The target was peroxisomal trans-2-enoyl-CoA reductase from Pseudomonadota.

Target sequence: MISDRRGITINVVQPGPIDTDANPANGPMRDMLHSFMAIKRHGQPEEVAGMVAWLAGPEASFVTGAMHTIDGAFGA

Starting minibinder sequence: NLDEEEPEYELYNFPFDDYDVRMIILLRPPGMSKAEFRRIFRAVLKALRSRGFRVRAAEDEDGDIIILAVPP

The predicted pose of the binder on its target:
């Protein structure tokens, strides 16, 4: 491994339907949105935060240059 | 976060040579309001800071957020 790099990583995170005050999980689009998902619920902001924190952390040092979708398979 | 004339200038001038930067580009999904997206970003910022990261972030014209996280 080339060890003299600066340890810079770059990653893209793409959230799907997330439960917020402006898009509540029980909103009028609930059934339609969930029909496209394998995990049939809105995600929580903290779930997106967990992925980002892992990507920034020491265990993800080999992870770079990728798009990471966290959407309950909404976009699948 | 400073009022620079161009976002590219701010990112260009970041001292990448001095830091082990973890860059995260958080994409705003189509149809998600900026207010909804900012709540997600606040959760992200909280999680990073609780782990000791130093964080700088900027919103681009499309509403995506570029996050620079520096490990403790």
């Amino acid at each position: 491994m080339i060890s003299d790099r600066r340890g810079i990583t770059i990653n893209v995170v793409q959230p799907g339907p997330i439960d917020t005050d402006a898009n509540p999980a029980n909103g009028p689009m609930r059934d339609m949105l969930h029909s496209f998902m394998a995990i049939k619920r809105h995600g929580q902001p903290e779930e997106v935060a967990g992925m980002v924190a892992w990507l920034a952390g020491p265990e993800a040092s080999f992870v770079t240059g990728a798009m990471h979708t966290i959407d309950g398979a909404f976009g699948a | 976060n400073l009022d620079e004339e161009e976002p590219e200038y701010e990112l260009y001038n970041f001292p990448f040579d001095d830091y082990d930067v973890r860059m995260i580009i958080l994409l705003r999904p189509p149809g998600m309001s900026k207010a909804e997206f900012r709540r997600i970003f606040r959760a992200v910022l909280k999680a990073l800071r609780s782990r000791g990261f130093r964080v700088r972030a900027a919103e681009d014209e499309d509403g995506d957020i570029i996050i620079l996280a520096v490990p403790p």

Every structure described here was a computed model of binder and target, and every binding outcome a prediction rather than a measurement.

## Variant 1: D17P and I25S

In the binder, D17P replaced a loop aspartate that grazed target R6, and I25S replaced a strand isoleucine that rested on target V12 and shared backbone hydrogen bonds with N11 and V13. The pair was predicted to be harmless but no help, so the starting design was retained. P17 made no lasting contact, while S25 kept the same partners, probably because strand pairing relied on the backbone.

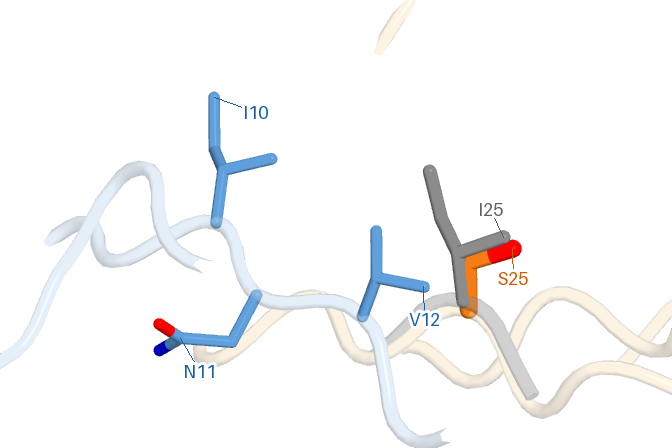
I25S near target I10, N11 and V12, with the old side chain gray, the new one orange and target residues blue. The close-ups each come from a single predicted structure, whose polar contacts are dashed; the description keeps to bonds found in a majority of the models.

## Variant 2: Y12P and R39E

Y12P altered a binder loop residue with no lasting target contact, and R39E reversed the charge of a helix residue that formed a salt bridge with target D21. This variant was expected to enhance affinity and became the best design so far. P12 stayed off the interface, while E39 lay against target T20 and D21 and hydrogen-bonded to the backbone of D21 and A22. Those bonds may have outweighed the repulsion between neighboring acids, although the proline could also have contributed.

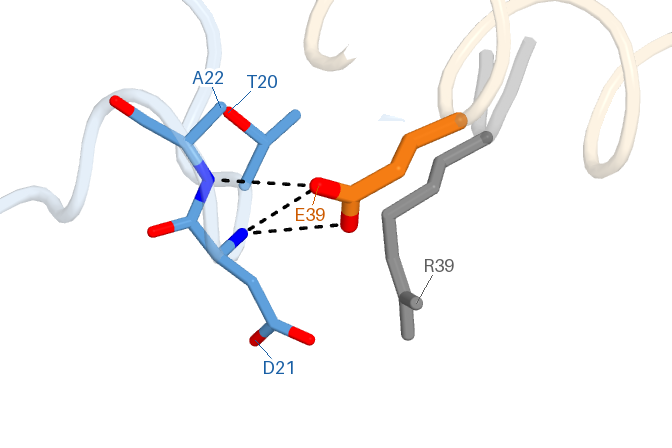
R39E beside target T20, D21 and A22.

## Variant 3: I25S and M32R

I25S again shortened the side chain over target V12, while M32R replaced a loop methionine that only brushed target P15 and G16. Together they were predicted to stabilize the complex, and both were carried forward in the new best design so far. S25 lost the V12 contact but preserved the strand pairing. R32 hydrogen-bonded to the backbone of target P15 and G16, and binder F37 settled against P15. Since I25S had brought no evident gain earlier, arginine's ability to donate bonds to carbonyl oxygens was the likelier cause.

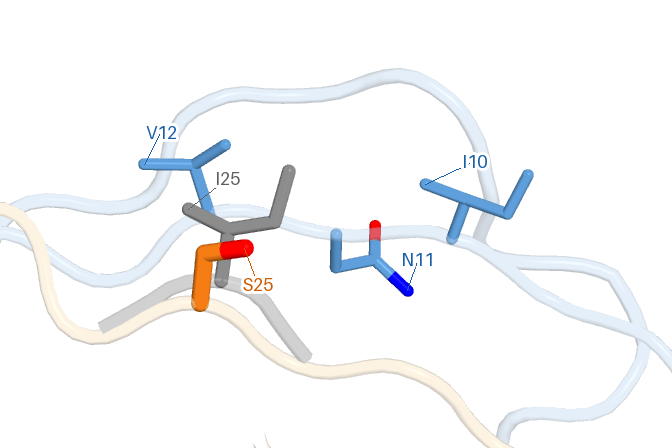
I25S alongside target I10, N11 and V12.

## Variant 4: M23A and I24Y

On the binder strand, M23A trimmed a side chain touching target I10, and I24Y enlarged one seated against target V13, V52 and A56. The combination was predicted to diminish binding and was dropped. A23 kept its backbone bonds and the I10 contact. Y24 reached target L55 and bonded to the A56 backbone but left V13, suggesting that the ring fitted this hydrophobic patch less well than isoleucine.

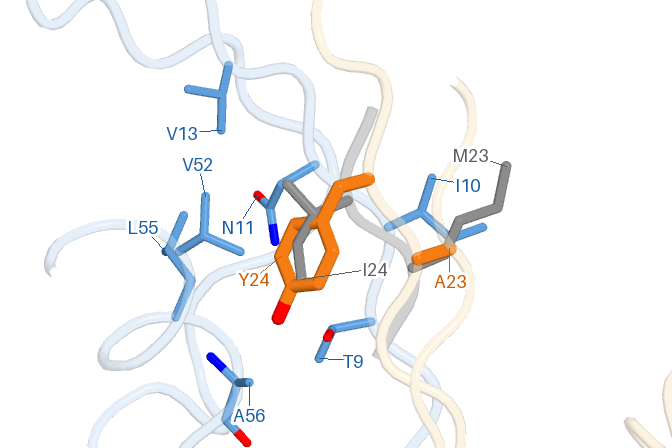
I24Y and M23A among target T9, I10, N11, V13, V52, L55 and A56.

## Variant 5: P29N and R51V

P29N replaced a loop proline lying against target Q14, and R51V shortened a helix residue that leaned on target A53. These mutations were predicted to be harmful. N29 kept the Q14 contact and added a bond to the target P15 backbone, but V51 lost steady contact, and binder F37 and I40 came away from P15. One new hydrogen bond apparently could not repay the lost packing.

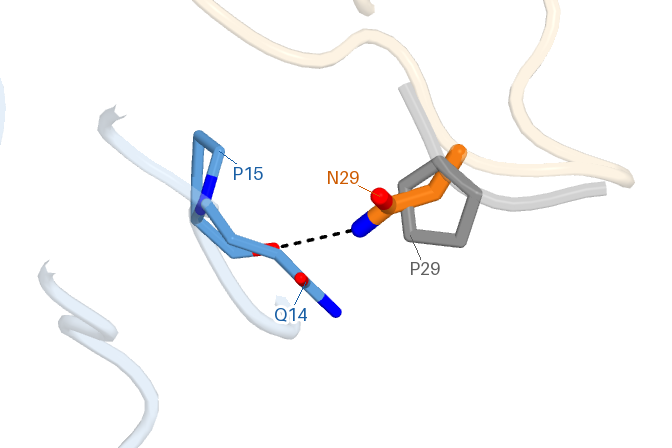
P29N next to target Q14 and P15.

## Variant 6: R32M and E36I

R32M removed the arginine bonded to target P15 and G16. E36I replaced a helix glutamate that touched target T20 and hydrogen-bonded to N23 and the I18 backbone. The variant was expected to reduce affinity sharply. M32 only skimmed its former partners, and I36 rested on target A22 and N23. Neither new side chain could replace the hydrogen bonds, which probably loosened the grip on this target loop at two points.

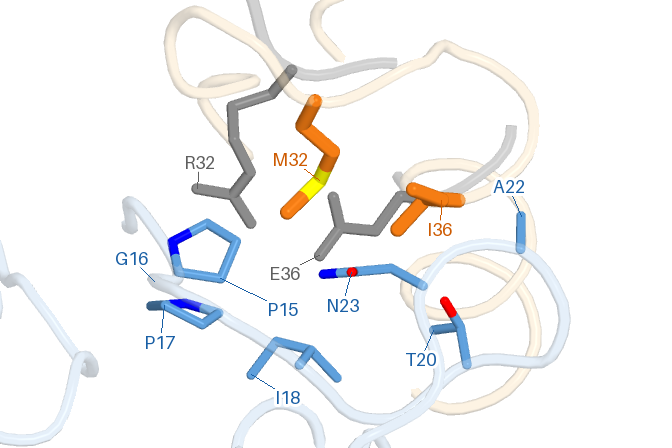
E36I and R32M along target P15, G16, P17, I18, T20, A22 and N23.

## Variant 7: V21R and A35Y

V21R changed a loop residue whose backbone paired with target T9, and A35Y enlarged a helix residue in faint contact with target A22. The pair was predicted to destabilize the complex. Both positions kept their contacts, and although binder D20 no longer rested on target G7, the contacts offered no clear explanation.

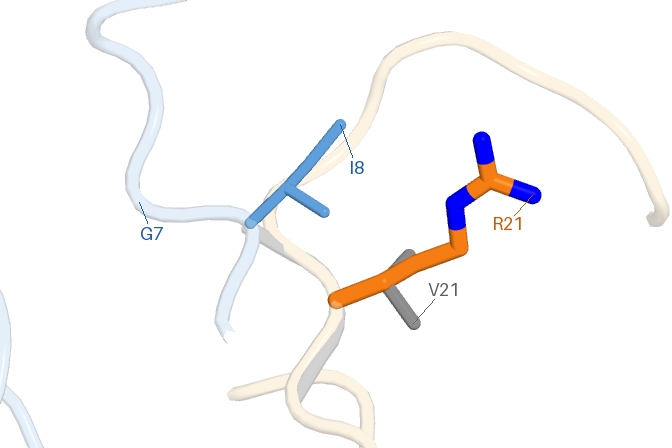
V21R near target G7 and I8.

## Variant 8: Y19T and R22V

Y19T replaced a loop tyrosine that grazed target R6 and I8. R22V removed a strand arginine that touched target T9 and A56 and bonded to the backbone of G7 and A56. Affinity was expected to stay about the same, and neither mutation was kept. T19 brushed target R5, and V22 retained only packing against A56. Binder D20 gained a bond to the target R6 backbone, perhaps offsetting the loss.

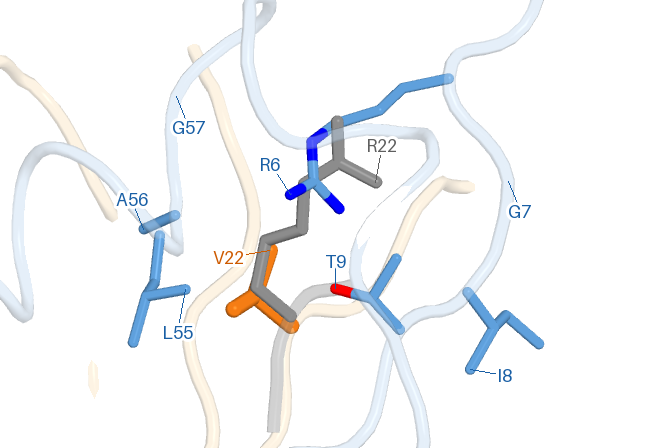
R22V with target R6, G7, I8, T9, L55, A56 and G57.

## Variant 9: I24W and R51Y

I24W put a bulky ring where isoleucine met target V13, V52 and A56, and R51Y put another where arginine met target A53. This was predicted to be very harmful. Y51 added target A49, while W24 traded V13 and A56 for N11, and binder R32 lost both backbone partners. Like tyrosine before it, tryptophan may have been too large for position 24, here disturbing distant contacts too.

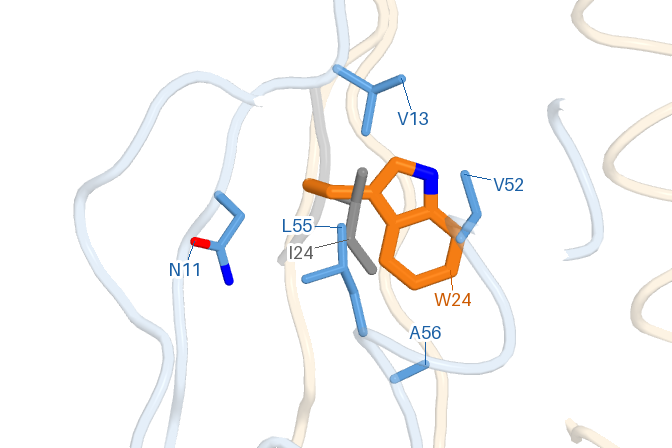
I24W among target N11, V13, V52, L55 and A56.

## Variant 10: D20P and F37A

D20P replaced a loop aspartate bonded to the target G7 backbone, and F37A removed the helix's aromatic contact with target P15. The mutations were predicted to diminish binding greatly. P20 merely grazed target R6 and G7, A37 made no lasting contact, and binder R32 lost its bonds to P15 and G16. The phenylalanine may have braced that region, though this variant alone could not separate the two effects.

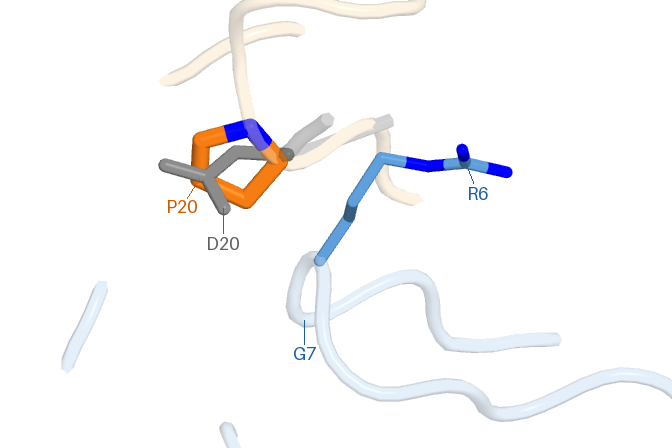
D20P beside target R6 and G7.

## Variant 11: Y19E and R32M

Y19E changed the tyrosine lightly touching target R6 and I8, and R32M withdrew the arginine bonded to target P15 and G16. The variant was expected to reduce affinity. E19 gained a backbone bond with target G7, but M32 made only glancing contact, binder F37 left P15, and binder E36 lost its bond to target I18. The arginine thus seemed to support its neighbors' contacts as well as its own.

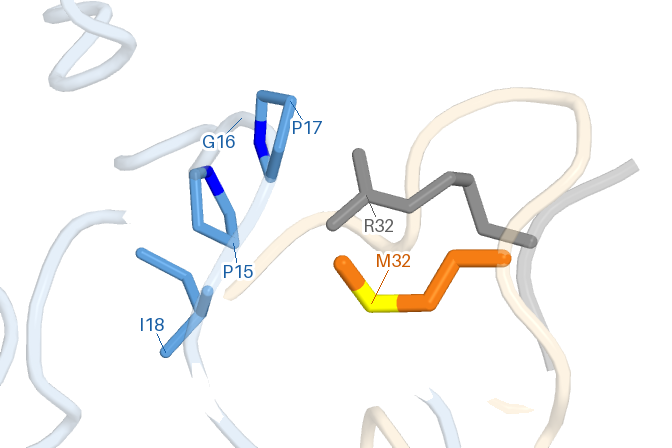
R32M facing target P15, G16, P17 and I18.

## Variant 12: R22I and V44L

R22I replaced the arginine bonded to target G7 and A56, and V44L lengthened a helix side chain nestled against target A49 and V52. Together they were predicted to destabilize the complex severely. I22 touched target R6 and A56, and L44 added V48, but binder I24 lost A56 and binder L26 lost V13. Because valine had been tolerated at position 22, crowding by L44 was a plausible cause.

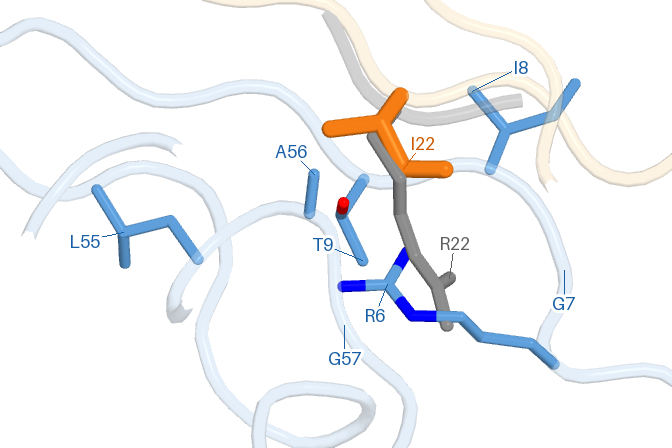
R22I near target R6, G7, I8, T9, L55, A56 and G57.

## Variant 13: R22L and E36Y

R22L removed the same bonds to target G7 and A56, while E36Y replaced the glutamate engaging target I18, T20 and N23. The pair was expected to reduce affinity substantially. L22 lay against target L55 and A56. Y36 bonded to the target backbone at G16 and I18 but no longer to N23, and binder R32 lost its bond to P15. The ring may have intruded on the arginine's site, though the leucine could have shared the blame.

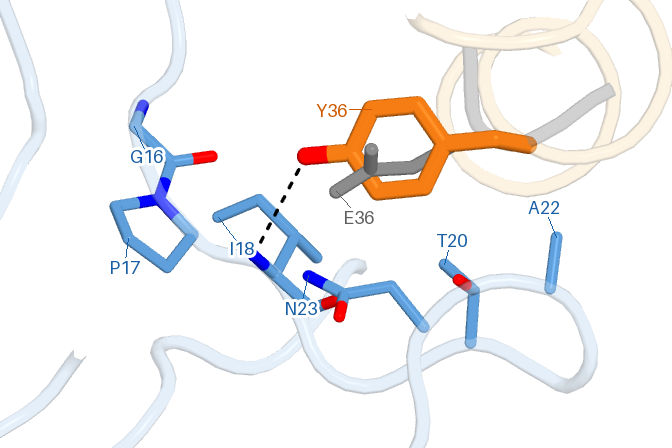
E36Y against target G16, P17, I18, T20, A22 and N23.

## Variant 14: D20P and S25I

D20P again replaced the aspartate bonded to target G7, and S25I restored isoleucine where the backbone paired with target N11 and V13. Binding was predicted to be essentially unchanged, and the best design so far stood. P20 touched G7 without the bond, and I25 regained target V12. This tolerance of proline pointed to F37A as the likelier source of harm in variant 10.

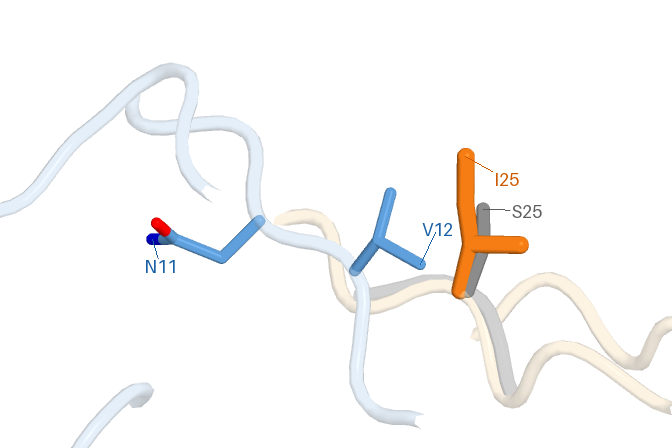
S25I beside target N11 and V12.

## Variant 15: R32K and V44T

R32K kept the charge of the residue bonded to target P15 and G16, and V44T kept the shape of the one touching target A49 and V52. The combination was predicted to be highly harmful. K32 only brushed target G16 and P17, suggesting that charge could not substitute for arginine's longer reach and forked hydrogen-bonding group. T44 held its contacts, but placing a hydroxyl against nonpolar residues may have added a cost.

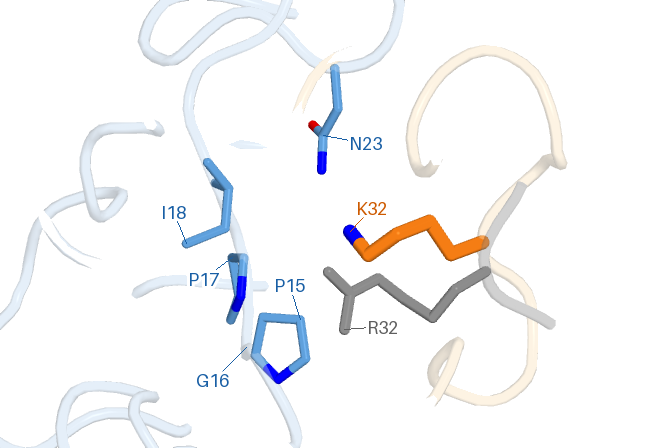
R32K with target P15, G16, P17, I18 and N23.

## Variant 16: L26F and A35S

L26F enlarged a strand residue resting on target V13, and A35S changed the alanine that skimmed target A22. These changes were predicted to destabilize the complex markedly. S35 remained peripheral, whereas F26 left V13 for target P15, V48 and V52, and binder L27 lost target V12. The ring probably unsettled the strand's fit despite reaching new partners.

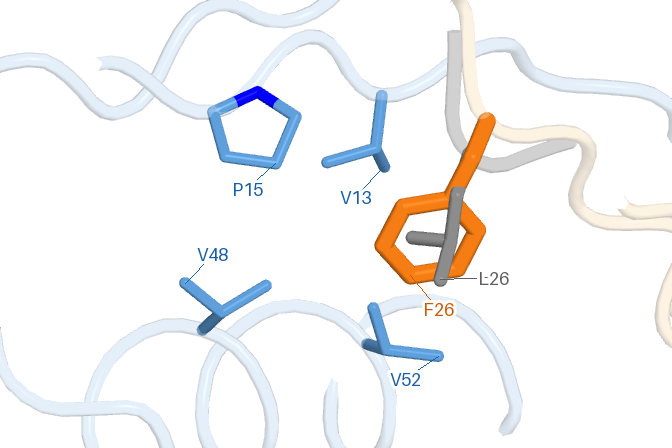
L26F among target V13, P15, V48 and V52.

## Variant 17: S25K and E39K

S25K placed lysine in the strand paired with target N11 and V13, and E39K replaced the glutamate that touched target T20 and bonded to the D21 backbone. The two lysines were predicted to diminish binding steeply. K25 kept the pairing and touched target V12. K39 retained only T20, forming no salt bridge with D21, and binder R32 lost its bonds. The lost backbone bonds probably mattered more than any attraction to the target's aspartate.

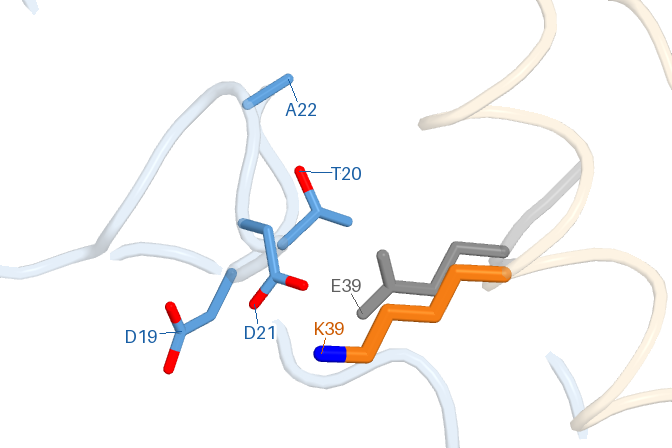
E39K near target D19, T20, D21 and A22.

## Variant 18: V21Q and P29H

V21Q altered the residue paired with target T9, and P29H replaced the proline against target Q14. This variant was expected to reduce affinity greatly. Q21 maintained the backbone pairing, but H29 scarcely reached Q14, and binder R32 lost its bond to target P15. Proline's rigidity may have helped position the loop carrying that arginine.

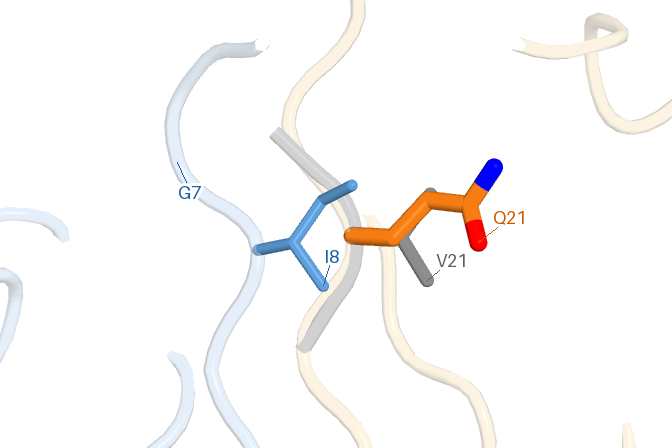
V21Q next to target G7 and I8.

## Variant 19: R32M and A43V

R32M removed the arginine bonded to target P15 and G16, and A43V enlarged a helix residue touching target P45. The pair was predicted to be harmful. V43 added target E46, but M32 made only faint contact, binder E36 lost its I18 bond, and binder F37 left P15. The same losses had appeared in variant 11, again implicating the missing arginine.

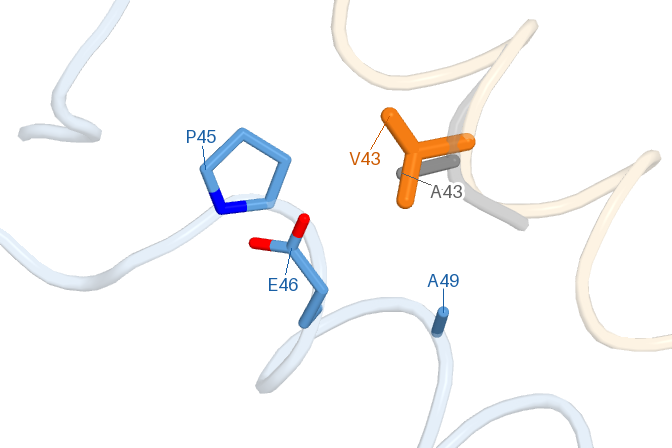
A43V beside target P45, E46 and A49.

## The final design

The best design overall was variant 3, which carried Y12P, I25S, M32R and R39E. It was predicted to boost binding greatly over the starting design, and its interface was modeled with confidence.

Final sequence: NLDEEEPEYELPNFPFDDYDVRMISLLRPPGRSKAEFREIFRAVLKALRSRGFRVRAAEDEDGDIIILAVPP

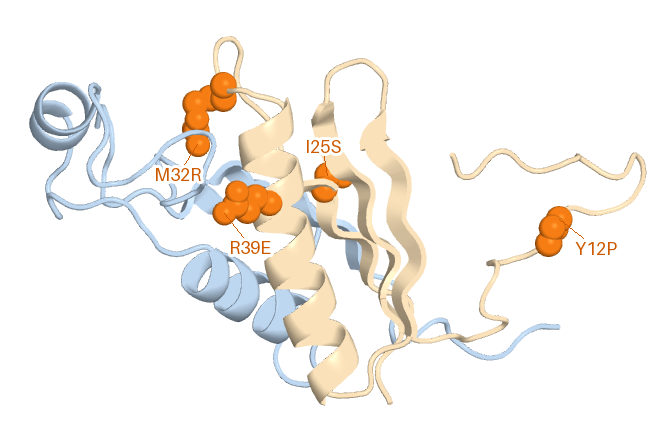
The whole final complex, with the target pale blue, the binder pale orange and side chains that differ from the start as orange spheres.

## What the predictions favored

The predictions favored a binder whose backbone at positions 21, 23, 25 and 27 paired with target T9, N11 and V13, with either serine or isoleucine at 25. Beside this strand, aliphatic binder residues I24, L26, I40, V44 and L48 covered target V13 and the helix face formed by V48, V52, A53 and A56.

Along the target loop from G16 to N23, the preference was for side chains able to hydrogen-bond to exposed backbone: arginine at binder position 32 above all, and glutamate at 36 and 39, with P29 and F37 as likely supports. Binder positions 17, 19, 20 and 22 each tolerated at least one substitution.

The predictions disfavored aromatic rings at binder positions 24 and 26, leucine or threonine at 44, isoleucine or tyrosine at 36, lysines at 25 and 39 together, and any tested replacement of P29, R32, F37 or R51. Because mutations always came in pairs, these preferences remained inferences, the best supported being that added contacts elsewhere did not make up for losing the arginine's hold on the target backbone.